Designing a minibinder for a molybdopterin synthase sulfur carrier

The target is the molybdopterin synthase sulfur carrier subunit from Neomicrococcus.

Target sequence: MRIRYFASAAAAAGTKEEFLDLATIEESSLNNSGTETASAHSSVTLGELLDYLSAHRAPETVKETVGSDGQPVLQRIPSLARVLGQSSFLINGKNERSRDRVLKESDMVDILPPFAGG

Starting binder sequence: QPPGRFNDDDLEIALYLYRRLKNGASPREVFRFAREIMPPARADKFIRIYRRYGPGMSDEEMKRLLRQ

The two are predicted to dock like this:
């Protein structure tokens, strides 16, 4: 399954795209839950993908840069979890609002953060 | 700064939508989605530029017009 991150979502994810097998998400869900059966999880939803990414991708980071006067400046990069909570999602080019949408290995998920106000 | 001006992050998303239009996505659906995710002035500008000049423009030409 292909995931593409746009704008501030790419900054928070540390990449513009990744490939993630549904089995990886299913195994992580079973390991983290402790209450689910050992039986194979028959489906992975958009909501489970988003929870996985929120838990297993870069947390909020601070980046040191150099200001216009040559002094160090700290820049905050928000966590992917925070960005995902405000983002829109497209599955195969179609806006998807339901966390219950079942994913397929052939799906492409596009993650679009909100526009700045103005 | 004019209310219809796109910053670099906004441009990346706008160019994604423009590429979908160039690849045959329904203008009705893309414009509806643009109005959902963009402030009104930016959505109206994106749609106006596409109706006047698209889809024959390069990505750089679309980007330049959105930045104005």
């Amino acid at each position: 399954m292909r995931i593409r991150y746009f704008a501030s979502a790419a900054a928070a994810a540390g990449t513009k795209e990744e490939f993630l097998d549904l089995a990886t998400i299913e195994e992580s869900s079973l390991n983290n839950s402790g209450t689910e059966t050992a039986s194979a999880h028959s489906s992975v939803t958009l909501g489970e993908l988003l929870d996985y990414l929120s838990a297993h991708r870069a947390p909020e980071t601070v980046k040191e840069t150099v200001g216009s006067d040559g002094q160090p400046v700290l820049q905050r990069i928000p966590s992917l979890a925070r960005v995902l909570g405000q983002s829109s999602f497209l599955i195969n080019g179609k806006n998807e609002r339901s966390r219950d949408r079942v994913l397929k290995e052939s799906d492409m998920v596009d993650i679009l953060p909100p526009f700045a106000g103005g | 700064q004019p209310p219809g001006r796109f910053n670099d992050d906004d441009l990346e998303i706008a160019l994604y939508l423009y590429r979908r239009l160039k690849n045959g996505a329904s203008p009705r659906e893309v414009f509806r989605f643009a109005r959902e995710i963009m402030p009104p002035a930016r959505a109206d500008k994106f749609i106006r530029i596409y109706r006047r000049y698209g889809p024959g423009m390069s990505d750089e030409e679309m980007k330049r017009l959105l930045r104005q």

The structures and binding effects here are all model predictions, so experiments might show something different.

1. Problem: What does changing the binder's Tyr16 to Phe, in helix 1, do to affinity for the target? Solution: It raises predicted affinity. Both rings lie against target Phe6, Leu90, Asp110 and Leu112, but Phe lacks the hydroxyl that hydrogen-bonds to Asp110. Binder Ile13 also gains contact with target Phe6. On this largely nonpolar strand surface, burying a hydroxyl may cost more than its bond repays. This candidate becomes the template, the design on which further changes are made.

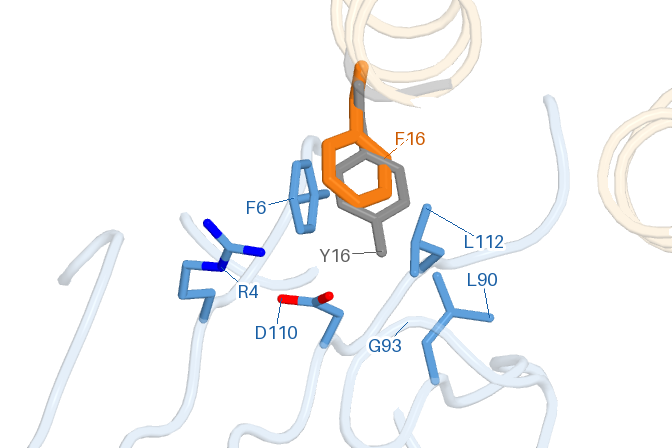
Tyr16 to Phe, with the old side chain gray, the new one orange, and target residues including Phe6, Leu90, Asp110 and Leu112 blue. These views use one predicted model apiece and draw its polar contacts as dashes; the text goes by what most predictions agree on, which may be fewer bonds.

2. Problem: Does changing Asp10 to Glu, Ala14 to Arg, Phe33 to Ile and Glu36 to Asp help or harm the template's binding? Solution: It harms predicted binding. In helix 1, Glu10 adds a hydrogen bond to the target's Ala116 backbone, and Arg14 reaches target Phe115. In helix 2, however, Ile33 loses target Ser88 and Leu112, while Asp36 keeps the salt bridge to target Arg97 but loses the bond to Asn95. Binder Phe6, Glu12 and Ile13 also give up contacts. The losses seem to outweigh the gains.

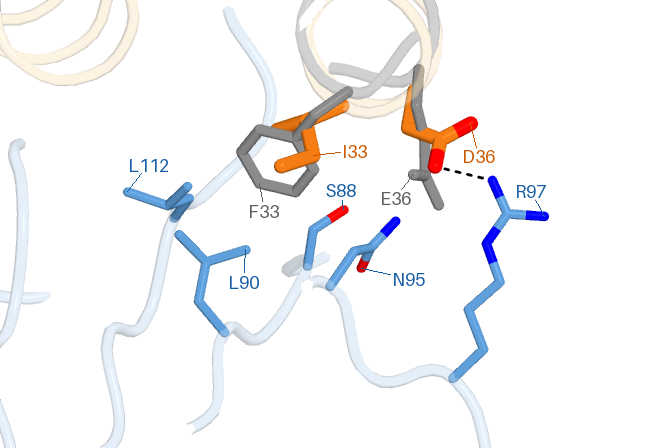
Phe33 to Ile and Glu36 to Asp, beside target Ser88, Leu90, Asn95, Arg97 and Leu112.

3. Problem: Does a candidate with Asp9 to His, Asp10 to Gly and Ala14 to Gly bind more tightly than the template? Solution: No; predicted binding is far weaker, and no reliable bound arrangement emerges. In the template, Asp9 rests on target Ala7 and Asp10 on target Phe115. The flexible glycines may destabilize helix 1, although their effect cannot be separated from the histidine's.

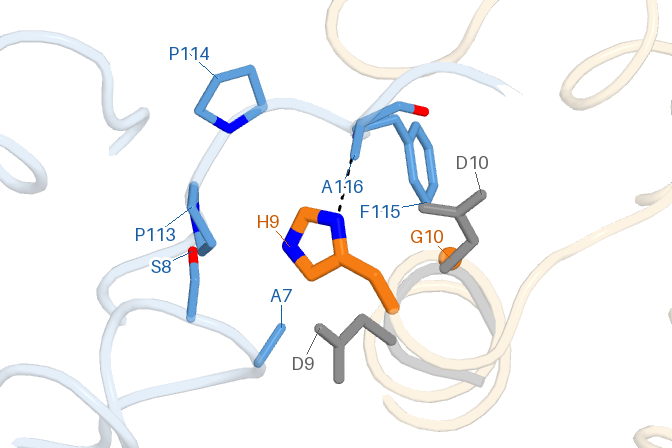
Asp9 to His and Asp10 to Gly, near target Ala7, Ser8, Phe115 and Ala116.

4. Problem: Does changing Asp9 to His, Asp10 to Leu, Ile37 to Tyr and Pro39 to Leu affect how the template binds? Solution: It seems to: modelled binding weakens sharply, leaving the binder's placement uncertain. The template's Asp10, Ile37 and Pro39 all meet target Phe115, from helix 1, helix 2 and the following loop. Bulkier replacements may crowd this part of the target's tail.

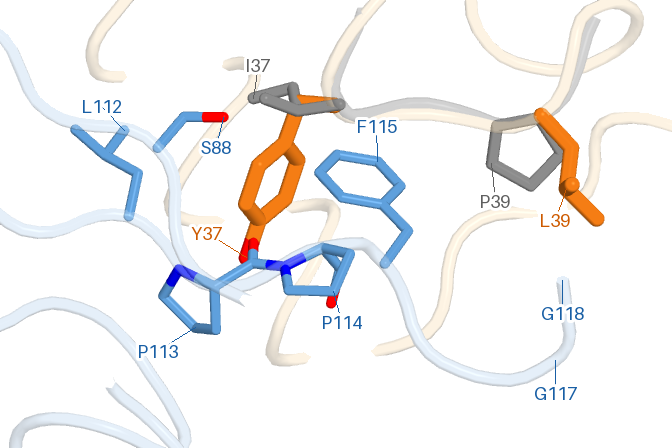
Ile37 to Tyr and Pro39 to Leu, overlaid on the template's pose near target Leu112, Pro113 and Phe115.

5. Problem: What happens to affinity on changing binder Phe6 to Glu, Phe16 to Ser, Phe33 to Ile and Glu36 to Asp? Solution: Predicted affinity falls steeply, with no convincing complex. In the template, binder Phe6 touches target Phe115, while Phe16 and Phe33 cover target Leu90 and Leu112. Removing these rings probably strips away much of the hydrophobic contact, and shortening Glu36 may add to the loss.

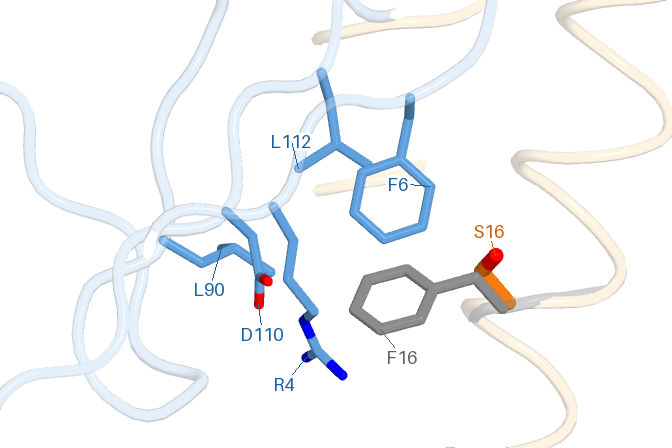
Phe16 to Ser, overlaid on the template's pose beside target Phe6, Leu90, Asp110 and Leu112.

6. Problem: Is the binder helped or harmed by Glu12 to Ser, Ile13 to Phe, Ala14 to His and Phe16 to Leu? Solution: Greatly harmed, according to the prediction, which cannot settle on a binding position. The template's Glu12, Ile13 and Phe16 gather around target Phe6. Enlarging position 13 while shrinking the others plausibly spoils the fit of this face of helix 1.

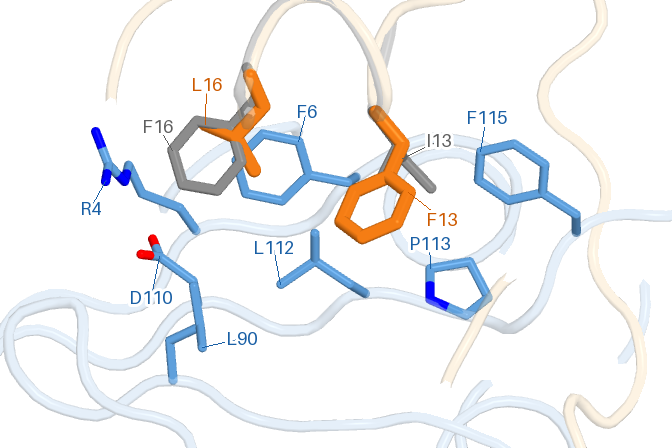
Ile13 to Phe and Phe16 to Leu, overlaid on the template's pose against target Phe6, Leu90, Leu112 and Phe115.

7. Problem: Does the binder hold more tightly with Phe6 to Ile, Ala14 to Gln and Arg20 to Glu? Solution: No; computed binding is much weaker, and its geometry is unreliable. The template's Arg20 lies against target Leu90 and hydrogen-bonds to the Gly93 backbone. A glutamate side chain cannot donate such a bond. That may contribute, as may losing the binder Phe6 ring beside target Phe115.

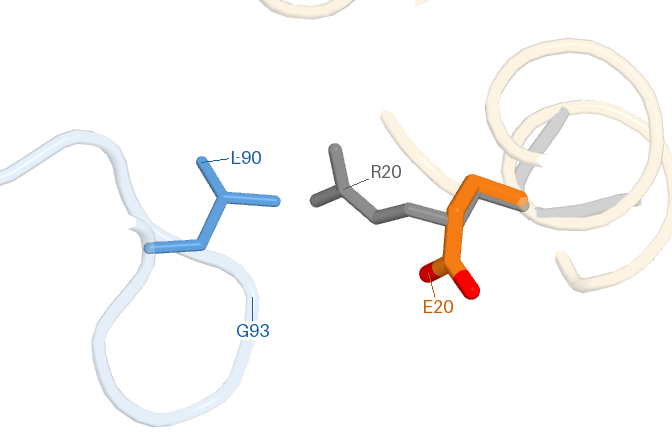
Arg20 to Glu, overlaid on the template's pose near target Leu90 and Gly93.

8. Problem: Do the binder changes Glu12 to Tyr, Glu36 to Asn and Arg42 to Tyr affect binding? Solution: They seem to: predicted binding weakens greatly, with no trustworthy structure to inspect. In the template, Glu12 bonds to the target's Ala7 backbone, Glu36 to target Asn95 and Arg97, and Arg42 to the target's backbone at Ala116 and Gly117. Disturbing these polar anchors together may leave too little to orient the binder.

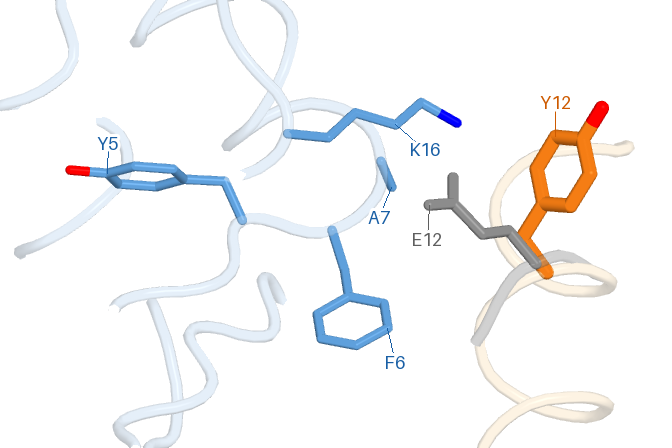
Glu12 to Tyr, overlaid on the template's pose beside target Tyr5, Phe6, Ala7 and Lys16.

9. Problem: What do Asn7 to Gln, Phe16 to Pro, Phe33 to Trp and Arg42 to Lys do to the template's affinity? Solution: They lower expected affinity severely, and the binder finds no dependable placement. Proline removes the ring covering the target's strands and probably distorts helix 1, since it lacks a backbone amide hydrogen. Trp33 may also be too large for the space by target Ser88 and Leu90, but neither explanation is tested alone.

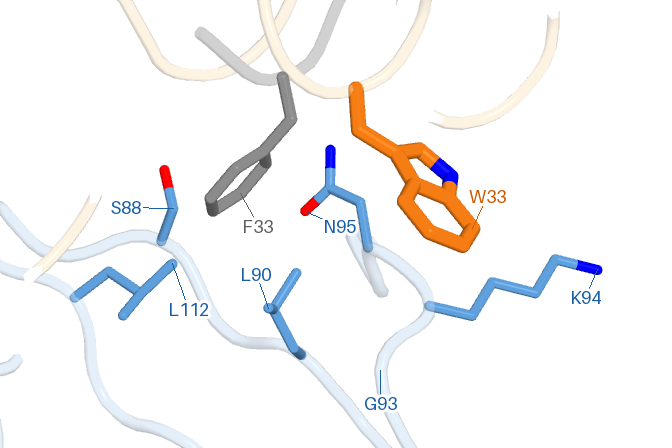
Phe33 to Trp, near target Ser88, Leu90, Asn95 and Leu112.

10. Problem: Does Ile37 to Val, at the end of the binder's helix 2, help or harm binding? Solution: It harms modelled binding. The backbone hydrogen bond between this residue and target Phe115 survives, but binder Ile13 loses contact with target Ala7. Valine is only one carbon smaller, so the extra bulk may help seat neighbouring parts of the interface.

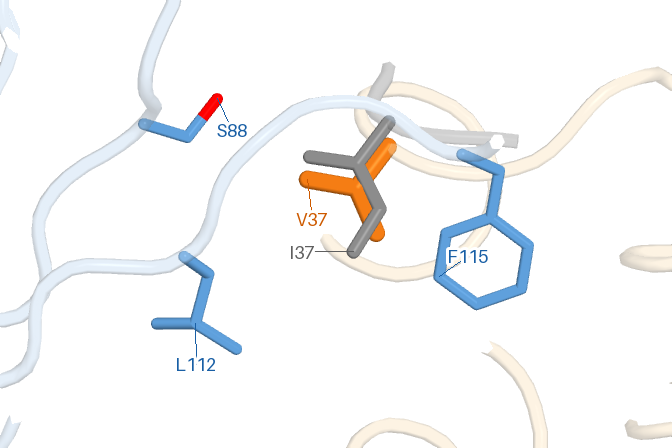
Ile37 to Val, beside target Ser88, Leu112 and Phe115.

11. Problem: Does a candidate with Asp10 to Asn, Phe16 to Met and Glu36 to Tyr bind more tightly than the template? Solution: No; predicted binding is weaker. Asn10 still touches target Phe115, and Met16 keeps the nonpolar partners while losing target Asp110. Tyr36 leans on target Arg97, without the salt bridge or the bond to Asn95. Bonds from binder Ile37 to target Phe115 and binder Arg42 to target Ala116 also disappear, suggesting that lost polar interactions contribute.

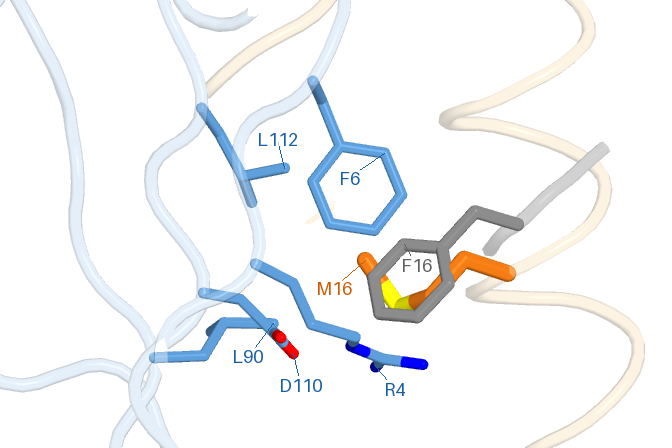
Phe16 to Met, among target Arg4, Phe6, Leu90, Asp110 and Leu112.

12. Problem: Does Arg20 to His, in the binder's helix 1, affect binding? Solution: Apparently so: computed binding weakens greatly. Histidine still touches target Gly93 but loses both the hydrogen bond to its backbone and the contact with target Leu90. Arginine seems to suit this spot because its long stem can rest on leucine while its tip donates a bond to the loop.

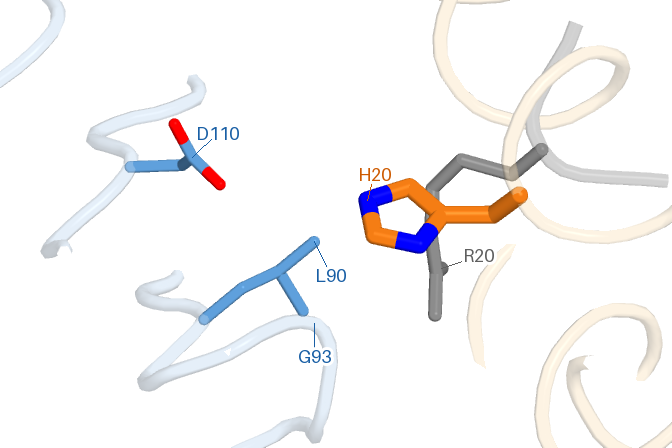
Arg20 to His, near target Leu90, Gly93 and Asp110.

13. Problem: How does affinity respond to changing binder Glu12 to Val, Phe33 to Gln and Ile37 to Tyr? Solution: Predicted affinity drops sharply, and the binder sits differently. Val12 meets target Met108 instead of Phe6 and Ala7, while Gln33 leaves the strands and only grazes target Phe115. Tyr37 lies on target Phe6 and Leu112 and bonds to the Pro113 backbone. These new contacts appear a poor substitute for the original arrangement.

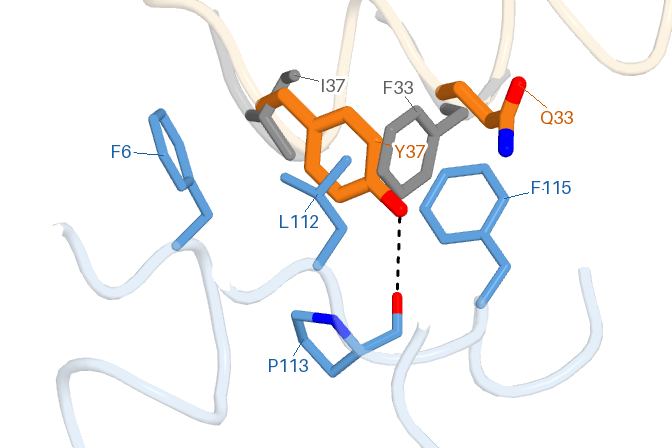
Ile37 to Tyr and Phe33 to Gln, with the template overlaid on the candidate's pose, near target Phe6, Leu112, Pro113 and Phe115.

14. Problem: Do Asp10 to Glu, Phe16 to Tyr, Pro39 to Asp and Arg42 to Gly help or harm the template? Solution: They harm its predicted binding. Glu10 stays against target Phe115 and Tyr16 restores the bond to target Asp110, but Asp39 scarcely reaches Phe115 and Gly42 has no lasting hold on the target's tail. Tyrosine already trails phenylalanine in the first comparison, and the looser tail contacts may add to that cost.

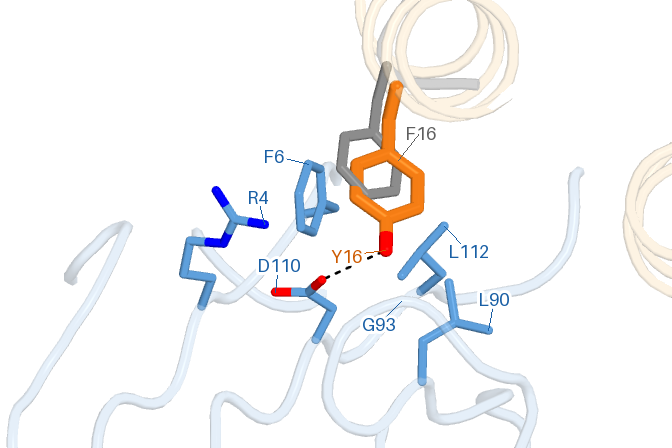
Phe16 to Tyr, beside target Phe6, Leu90, Asp110 and Leu112.

15. Problem: Does the binder hold the target more tightly with Ile13 to Leu, in helix 1? Solution: No; modelled binding is far weaker. Leucine touches the same target residues, Phe6, Ala7, Leu112, Pro113 and Phe115, and binder Asp10 even gains a bond to the target's Ala116 backbone. The contacts do not explain the drop. Isoleucine's branching close to the backbone may simply fit this central position better.

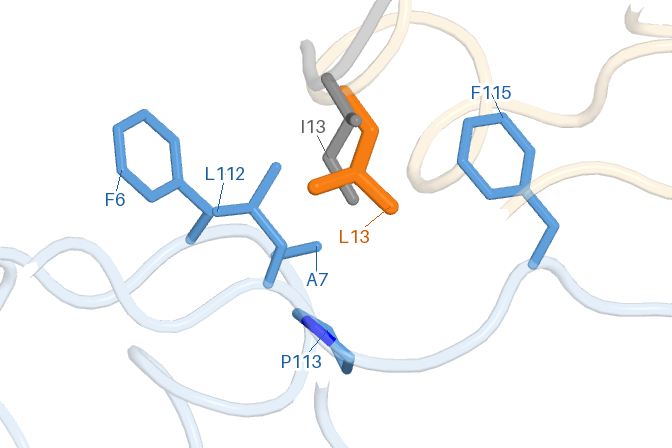
Ile13 to Leu, among target Phe6, Ala7, Leu112, Pro113 and Phe115.

16. Problem: Does changing Asp9 to Leu, Arg20 to Ser and Glu36 to Leu affect how the template binds? Solution: It seems to: predicted binding weakens severely, and the complex is poorly defined. Serine is probably too short to replace Arg20 at target Gly93, and Leu36 cannot form a salt bridge with target Arg97. Any part played by Leu9, replacing a contact with target Ala7, is unclear.

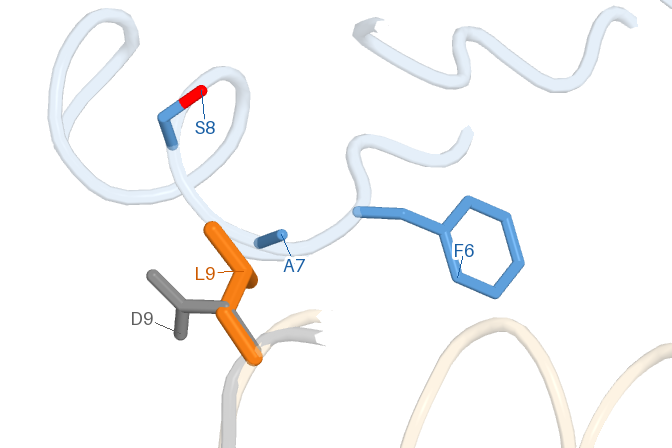
Asp9 to Leu, overlaid on the template's pose near target Phe6, Ala7 and Ser8.

17. Problem: What do the binder changes Gln1 to Pro, Arg5 to Tyr, Arg42 to Gln and Asp59 to Val do to affinity? Solution: They raise predicted affinity. In the binder's opening loop, Pro1 now meets target Gly118, and Tyr5 brushes Gly117 and Gly118. Gln42, in helix 3, rests on target Gly117 and keeps the bond to its backbone, while binder Asp10 takes over bonding to target Ala116. Binder Ile37 loses its backbone bond to target Phe115, and Val59, in helix 4, makes no lasting contact. A closer fit around the tail may explain the gain, though no single change can be credited. This candidate becomes the template.

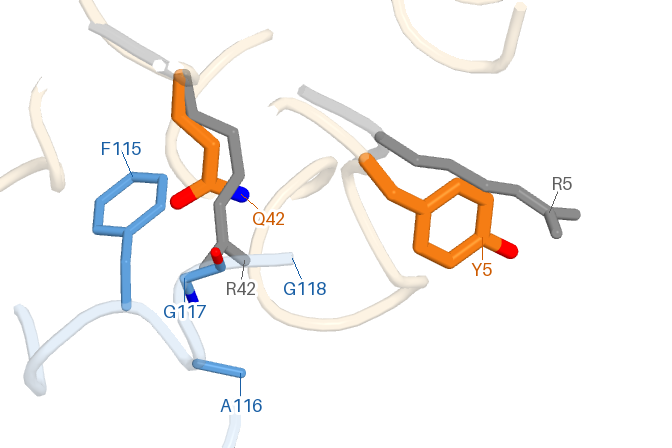
Arg42 to Gln and Arg5 to Tyr, beside target Phe115, Ala116, Gly117 and Gly118.

18. Problem: Does Asn23 to Ala, in the binder's helix 1, help or harm binding? Solution: Neither, really; predicted binding stays about the same. Neither side chain engages the target steadily, which probably explains the tolerance. The template keeps Asn23.

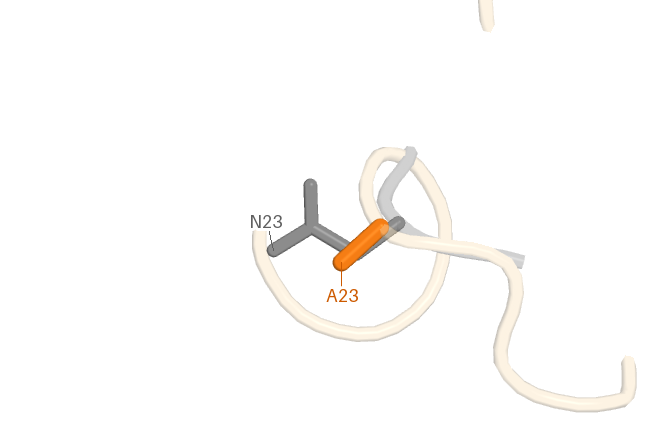
Asn23 to Ala, with no target residue near enough to draw.

19. Problem: Does a candidate with Phe31 to Leu, Arg32 to Ala and Pro55 to Ala bind more tightly than the template? Solution: Yes, it is predicted to. Positions 31 and 32 lie in helix 2 and position 55 in a loop, and none holds a target contact before or after. The contacts therefore leave the gain unexplained, although an effect on the binder's own fold is possible. All three changes are kept.

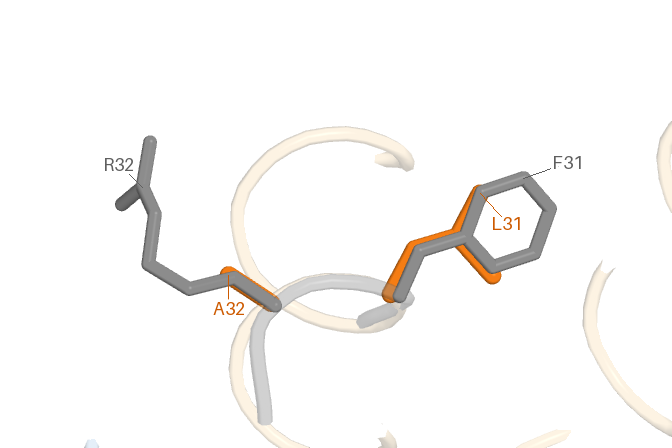
Phe31 to Leu and Arg32 to Ala, with no target residue near enough to draw.

Candidate 19 is the best design overall, with predicted binding far better than the start. It carries Gln1 to Pro, Arg5 to Tyr, Tyr16 to Phe, Phe31 to Leu, Arg32 to Ala, Arg42 to Gln, Pro55 to Ala and Asp59 to Val.

Final binder sequence: PPPGYFNDDDLEIALFLYRRLKNGASPREVLAFAREIMPPAQADKFIRIYRRYGAGMSVEEMKRLLRQ

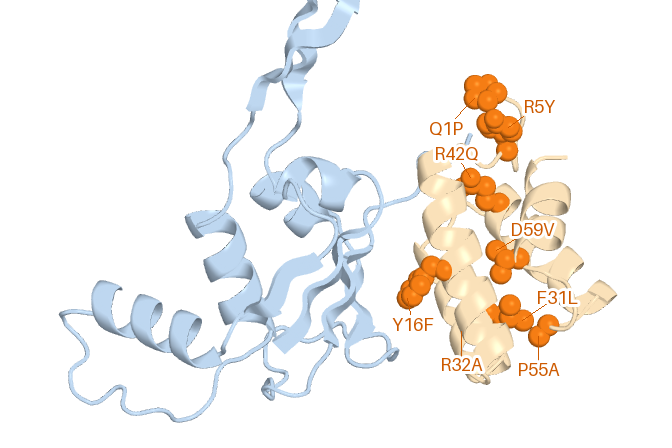
The final complex, with the target pale blue, the binder pale orange, and side chains that differ from the start as orange spheres.

The predictions favor a closely fitted nonpolar centre, with binder Ile13, Phe16 and Phe33 covering the patch formed by target Phe6, Leu90 and Leu112. Single changes support Ile over Leu at binder position 13, Phe over Tyr at 16 and Ile over Val at 37. At the rim, they support the long donor Arg20 over His for reaching the target's Gly93 backbone. Binder Glu12 bonds to target Ala7, and binder Glu36 to target Asn95 and Arg97, though the case for these long acidic side chains, as for Phe33, rests on grouped changes.

The predictions also favor enclosing the target's tail. Binder Phe6, Ile13, Ile37, Met38 and Pro39 give target Phe115 nonpolar neighbours, while the binder's polar Asp10 and Gln42, along with Pro1, meet the residues beyond it. They disfavor candidates that put glycine or proline into helix 1, strip away the central rings or replace several polar anchors together. Even conservative changes at the interface can be costly, whereas positions away from it may leave room for predicted gains.